The target is a LysR domain-containing putative transcriptional regulator from Enterobacteriaceae, possibly just one domain of it: MINSNRPIINLDLELLRTFVAVADRKTFSAAAETICRTQSAVSQQMQRLEQLVGKELFIRHGCNKLLTEYGFQLLRYARKILDFNDEACQTLIFNHCTSLGIAQKIVSCKSTKLSPW

The starting design is a 93-residue minibinder: PPTYTADELRALAERVAPDVRRRLRDEGIQLYIGGPDRLEQTVVFYAAFEDDDGEQDHAEITVPARDATPETVLRAARRAVRAKRAELARRAQ

In silico complex, binder last:
Amino acid sequence: MINSNRPIINLDLELLRTFVAVADRKTFSAAAETICRTQSAVSQQMQRLEQLVGKELFIRHGCNKLLTEYGFQLLRYARKILDFNDEACQTLIFNHCTSLGIAQKIVSCKSTKLSPW
Amino acid sequence: PPTYTADELRALAERVAPDVRRRLRDEGIQLYIGGPDRLEQTVVFYAAFEDDDGEQDHAEITVPARDATPETVLRAARRAVRAKRAELARRAQ
Repeated sequence: MINSNRPIINLDLELLRTFVAVADRKTFSAAAETICRTQSAVSQQMQRLEQLVGKELFIRHGCNKLLTEYGFQLLRYARKILDFNDEACQTLIFNHCTSLGIAQKIVSCKSTKLSPW
Repeated sequence: PPTYTADELRALAERVAPDVRRRLRDEGIQLYIGGPDRLEQTVVFYAAFEDDDGEQDHAEITVPARDATPETVLRAARRAVRAKRAELARRAQ
């Protein structure tokens, strides 16, 4: 098979979640707020993702991080991968309604503006 | 109608994009090819633009592969950008 010689590359779900947050929020600091990370952690995660992919995914435009062509190529894949992950978690972990009631939802980040009261 | 591979969907998007990109340029819209969606059998694009406040934004365009022509993609891009601009204007109040 033509693909049998390729190394297996795992795009870490945490990296993809941060990537989508930056694409949606336009800055590392706003994305960091959304996912409860520091701006520097977001920056390091995006450098790591770009190293894994071998392409620049963002360019600087003033204070904003704009998607490159390769960033746009990744974006829909990233969203679909995350949606499947979240669907599986919702089905198998959080929607445990058959015998014991509702399982507690795992929150990956305390990013709500409503907390703390 | 055939089931397209991811490579065939990308090739289709690459054939359609130049004409659409050229026609959108005068509207201040840049067209990017997105990762194809093999399961939905769609070609994917992004239309990037600058709003009135100078903020960069983008709108996603998905078109079924069997319907993907420069005309259908151009129409979808204009609709998507118009909808995104309206959403942004509503948020700004």

The site centres on a target helix bearing hydrophobic Phe72 and Leu75, acidic Glu69, and basic Arg76, Arg79 and Lys80. Target residues Lys26, His61 and Leu66 lie nearby. Each step mutates the parent sequence, meaning the best binder so far, and is compared with it. All structures and outcomes here are computed, not measured.

Step 1. Is G35D/P36Y/Y46Q expected to enhance or reduce affinity?

Prediction: Reduce it greatly. No reliable pose emerges. In the parent sequence, binder loop residues Gly35 and Pro36 hydrogen-bond through their backbones to target Gln73 and Tyr77, while binder Tyr46 rests on target Phe72 and Leu75. Reshaping the loop and removing that ring could both hurt.

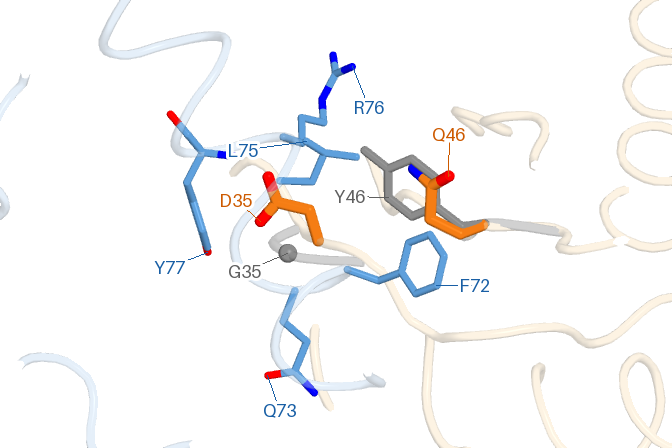
G35D and Y46Q overlaid on the parent pose near target Phe72, Gln73 and Leu75, with old side chains gray, new ones orange and target residues blue. In every panel, a dashed line is a polar contact in that particular model; some don't hold up in repeat predictions, and the text doesn't count them.

Step 2. What is the binding consequence of Y32F/Q56H/H58Y/E87F?

Prediction: Improvement. On the binder's third strand, Tyr58 keeps target Phe72, adds Leu75 and hydrogen-bonds to Arg79, while His56 reaches target His61 as well as Leu66. Binder Phe32 still meets target Glu69 and Phe72, and binder Phe87 makes no lasting contact. Target Glu69 gains a salt bridge from binder Arg21 and a backbone hydrogen bond from binder Ile33. Broader aromatic coverage plausibly helps, and all four mutations carry forward.

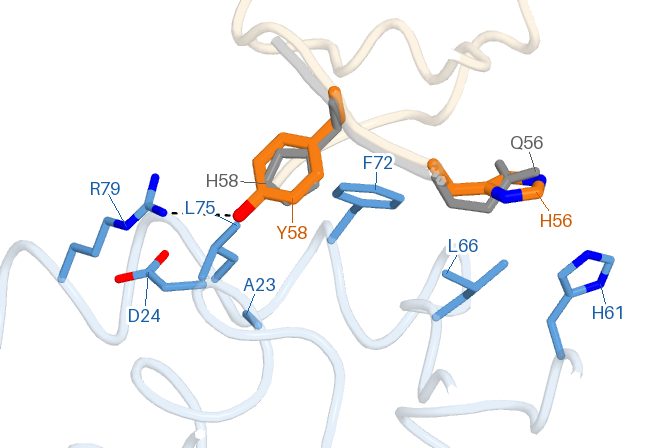
H58Y and Q56H with target His61, Leu66, Phe72, Leu75 and Arg79.

Step 3. What is the expected binding outcome of Y46F/T62V/K84R?

Prediction: Probably diminished binding. Binder Phe46 covers target Phe72 and Leu75 as tyrosine did, binder position 62 still only grazes target Arg76, and binder position 84 stays off the interface. These contacts do not explain the decline.

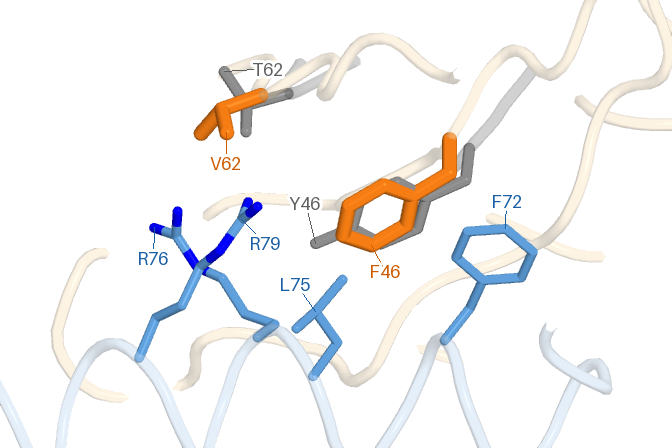
Y46F and T62V with target Phe72, Leu75 and Arg76.

Step 4. Does D7N/R21K/E60S lose or gain affinity?

Prediction: It loses heavily. The complex cannot be placed with confidence. Binder Asp7 has no regular target partner, but binder Arg21 and Glu60 form salt bridges with target Glu69 and Arg76, respectively. Lysine keeps its charge with less reach, whereas serine cannot form a salt bridge at all.

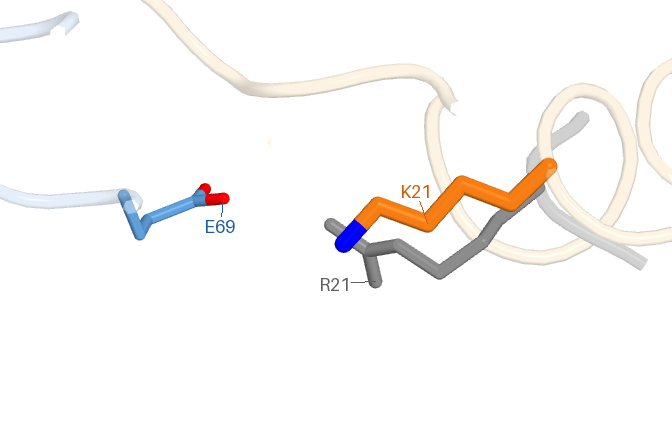
R21K with target Glu69.

Step 5. Would F32H/H56Q/D57S/Y58E make the binder better?

Prediction: Probably not; it looks far worse. No dependable pose remains. Binder Phe32 and Tyr58, both against target Phe72, become more polar, binder His56 gives up the ring that meets target His61, and binder Asp57 loses the charge that pairs with target Lys26. Any of these could contribute.

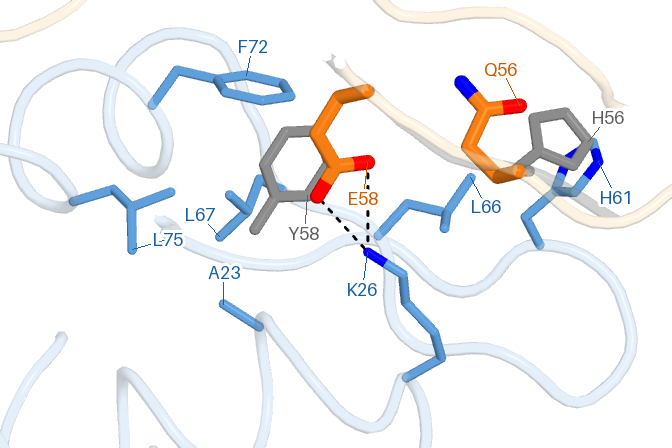
Y58E and H56Q with target His61, Leu66, Phe72 and Leu75.

Step 6. Should I expect Q30K to leave binding intact, or change it?

Prediction: Leave it about intact. Neither glutamine nor lysine at this spot on the binder's first strand holds a target contact, which likely explains the tolerance. The parent sequence stands.

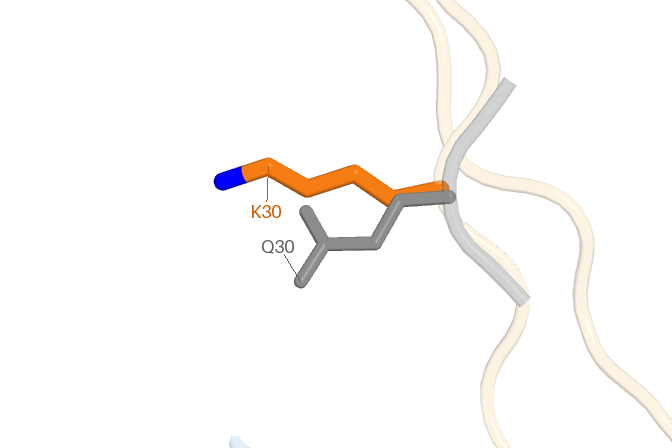
Q30K, with no target residue close enough to draw.

Step 7. Is A6L/Y46F/T62V expected to be affinity-enhancing or affinity-reducing?

Prediction: Enhancing. Binder Phe46 retains target Phe72 and Leu75, while binder Leu6 and Val62 merely brush target Tyr77 and Arg76, as their predecessors did. Step 3 shares Y46F and T62V, so the opposite outcome reflects adding A6L, omitting K84R, or both; the contacts do not say why. All three mutations carry forward.

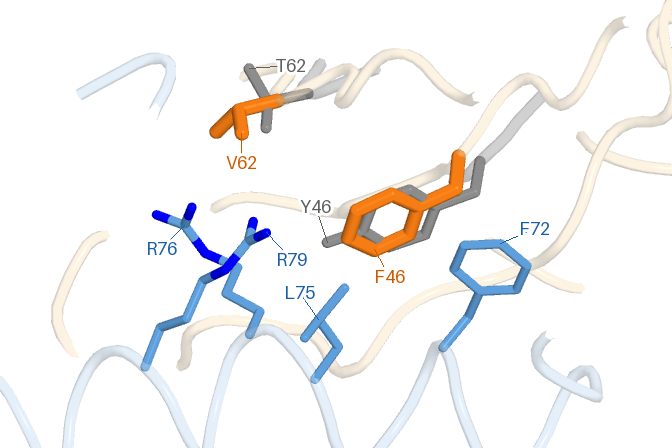
Y46F and T62V with target Phe72, Leu75, Arg76 and Arg79.

Step 8. What verdict describes the effect of L31I/I33L/F46I/V62T on binding?

Prediction: Decline. Binder Ile46 keeps target Phe72 but misses Leu75, and binder positions 31 and 62 lose their faint contacts. Binder Leu33 adds a backbone hydrogen bond to target Gln73, and the binder's loop gains several to target Arg76. However, binder Tyr58 leaves target Leu75, and binder Glu60 loses its salt bridge. The new bonds apparently fail to compensate.

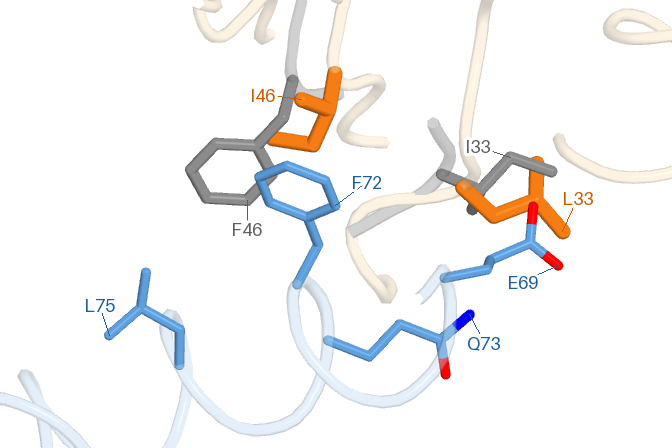
I33L and F46I with target Glu69, Phe72, Gln73 and Leu75.

Step 9. What binding outcome is expected from L6K/P36A/Y58H?

Prediction: Probably much weaker binding. The smaller binder His58 keeps target Phe72 but loses Leu75 and Arg79. Binder Ala36 shifts its backbone hydrogen bond from target Tyr77 to Arg76, while binder Lys6 still skims target Tyr77. Binder Glu60 loses its salt bridge and binder Ile33 its packing against target Glu69, suggesting a wider disturbance.

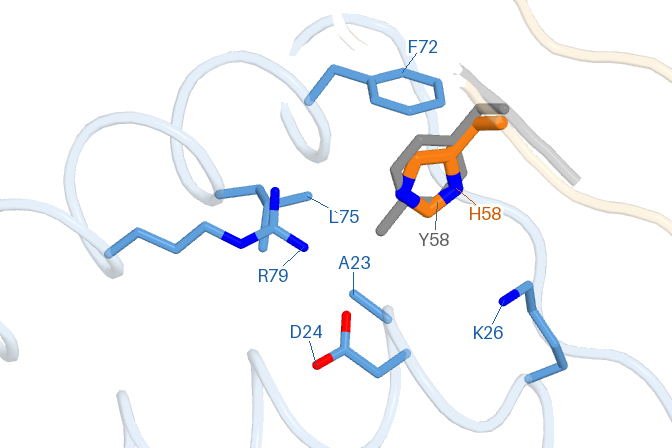
Y58H with target Phe72, Leu75 and Arg79.

Step 10. Could you tell me whether F32A/I33A/D57E loses or gains affinity?

Prediction: It loses a great deal. Binder Ala32 touches target Phe72 but no longer Glu69, while binder Ala33 keeps its contacts with target Glu69. Binder Glu57 forms a salt bridge with target Lys26, which the aspartate now only grazes. Trimming two large hydrophobic side chains may cost more, in packing or fold stability, than that bridge returns.

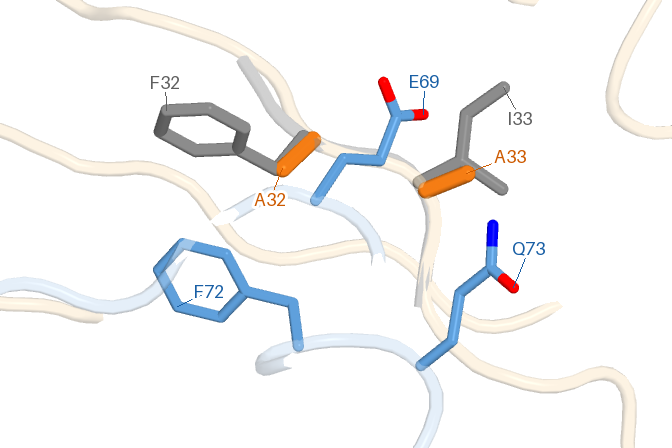
I33A and F32A with target Glu69, Phe72 and Gln73.

Step 11. Would F32Y/G35D/D57L improve the binder?

Prediction: Probably not; it looks much worse. The pose becomes uncertain. Tyrosine at binder position 32 is compatible with the starting pose, and binder Asp57 has little contact to lose. G35D, shared with step 1, is a suspect, since a side chain there could crowd the target helix, but it is never tested alone.

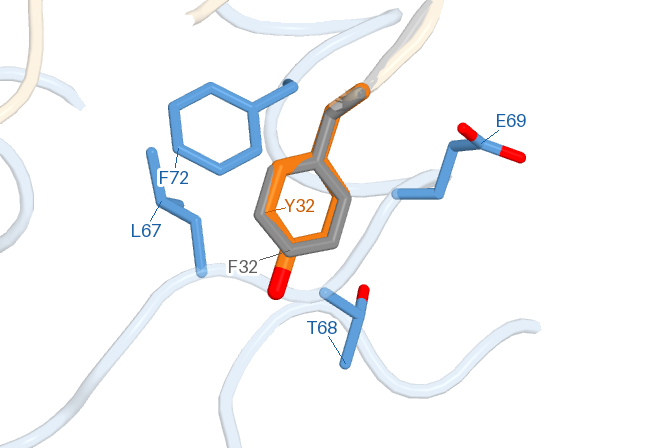
F32Y overlaid on the parent pose near target Glu69 and Phe72.

Step 12. Should R21K/F32D/E60Q leave binding intact, or change it?

Prediction: Change it, greatly for the worse. No convincing pose is found. Binder Gln60 lacks the charge to pair with target Arg76, and binder Lys21 has less reach toward target Glu69. Binder Asp32 replaces a packing ring with an acid that target Glu69 may repel.

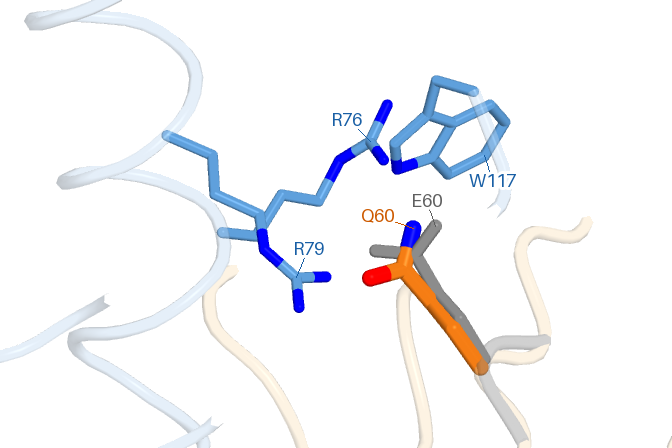
E60Q overlaid on the parent pose near target Arg76 and Arg79.

Step 13. Is E60S expected to enhance or reduce affinity?

Prediction: Reduce it sharply. This mutation alone leaves no trustworthy pose. Short, neutral serine cannot replace the salt bridge from binder Glu60 to target Arg76, so that pair appears to be an anchor. Its loss could suffice to explain steps 4 and 12, leaving the effect of R21K unknown.

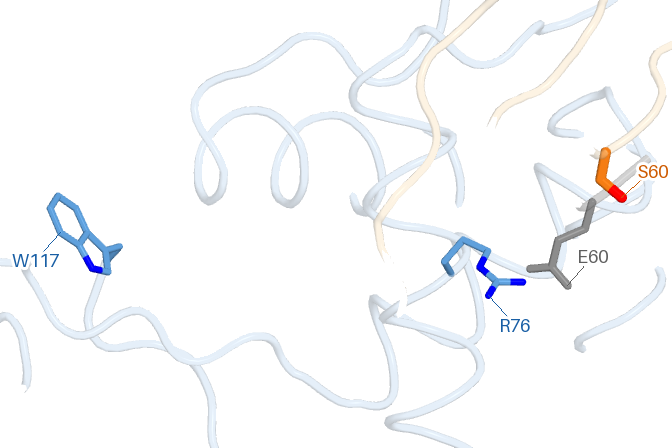
E60S with target Arg76 and Trp117.

Step 14. What effect does E55Q have on binding?

Prediction: Negligible. Binder position 55 loses a glancing contact with target Asn64, while binder Tyr58 gains one with target Lys26. This peripheral charge seems dispensable, and the parent sequence stands.

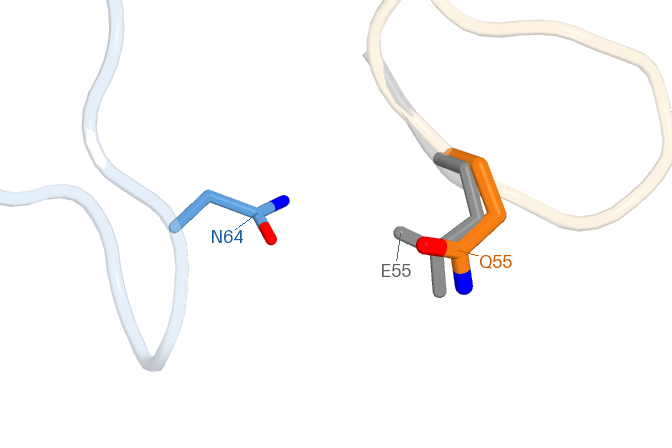
E55Q with target Asn64.

Step 15. What is the expected binding outcome of L6E/V44T/F46M/E55D?

Prediction: Probably greatly diminished binding. No pose is well supported. Binder positions 6 and 55 are marginal contacts, but binder Val44 lies against target Arg76 and binder Phe46 against target Phe72 and Leu75. Polar threonine and flexible methionine may weaken this central packing on the second strand.

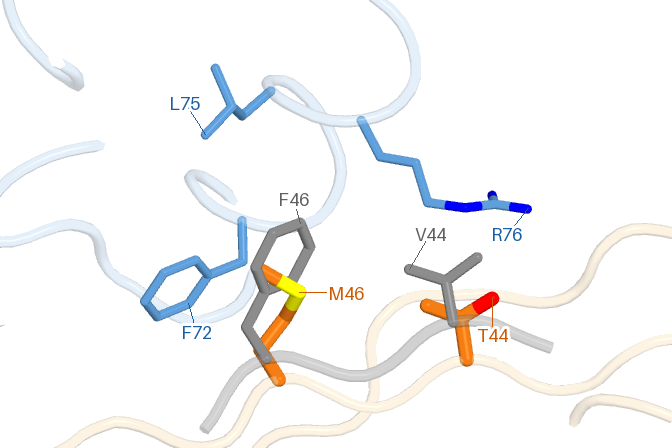
F46M and V44T with target Phe72, Leu75 and Arg76.

Step 16. Does T42L lose or gain affinity?

Prediction: It gains. Binder Thr42, on the second strand, has no lasting target contact, whereas leucine just reaches target Arg76. It may shelter the arginine's nonpolar stem or steady the strand, though so light a contact is only a partial explanation. The mutation is kept.

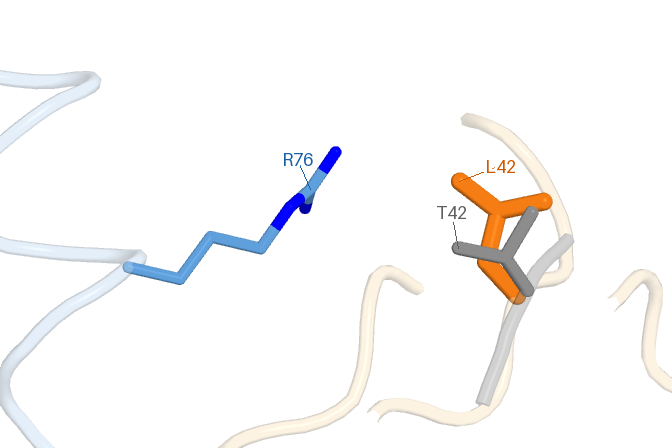
T42L with target Arg76.

The best design overall comes from step 16, with a confident modelled interface and far better predicted binding than the start. It carries A6L, Y32F, T42L, Y46F, Q56H, H58Y, T62V and E87F: PPTYTLDELRALAERVAPDVRRRLRDEGIQLFIGGPDRLEQLVVFFAAFEDDDGEHDYAEIVVPARDATPETVLRAARRAVRAKRAFLARRAQ

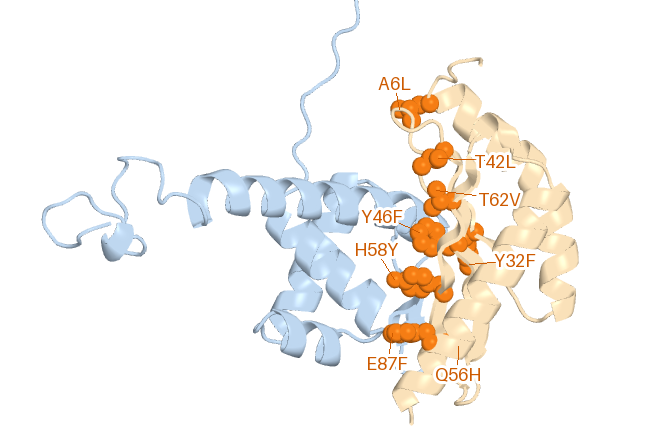
The final complex, with the target pale blue, the binder pale orange and side chains that differ from the start as orange spheres.

The predictions favor a binder that covers target Phe72 with aromatic rings at positions 32, 46 and 58, the last two also reaching target Leu75. Tyrosine suits binder position 58, where its hydroxyl can hydrogen-bond to target Asp24 and Arg79. Binder His56 extends the interface to target His61 and Leu66.

Around target Arg76, they favor binder Glu60, the clearest single requirement, with hydrophobic Val44 and Leu42 nearby. Further salt bridges join binder Asp37 to target Arg76 and Lys80, binder Arg21 to target Glu69, and binder Asp57 to target Lys26. The backbones of binder Ile33, Gly35 and Pro36 hydrogen-bond along the target helix.

The predictions argue against neutralizing binder Glu60 and, less certainly because those mutations come in groups, against shrinking the aromatic side chains, making them charged, or placing aspartate at binder position 35.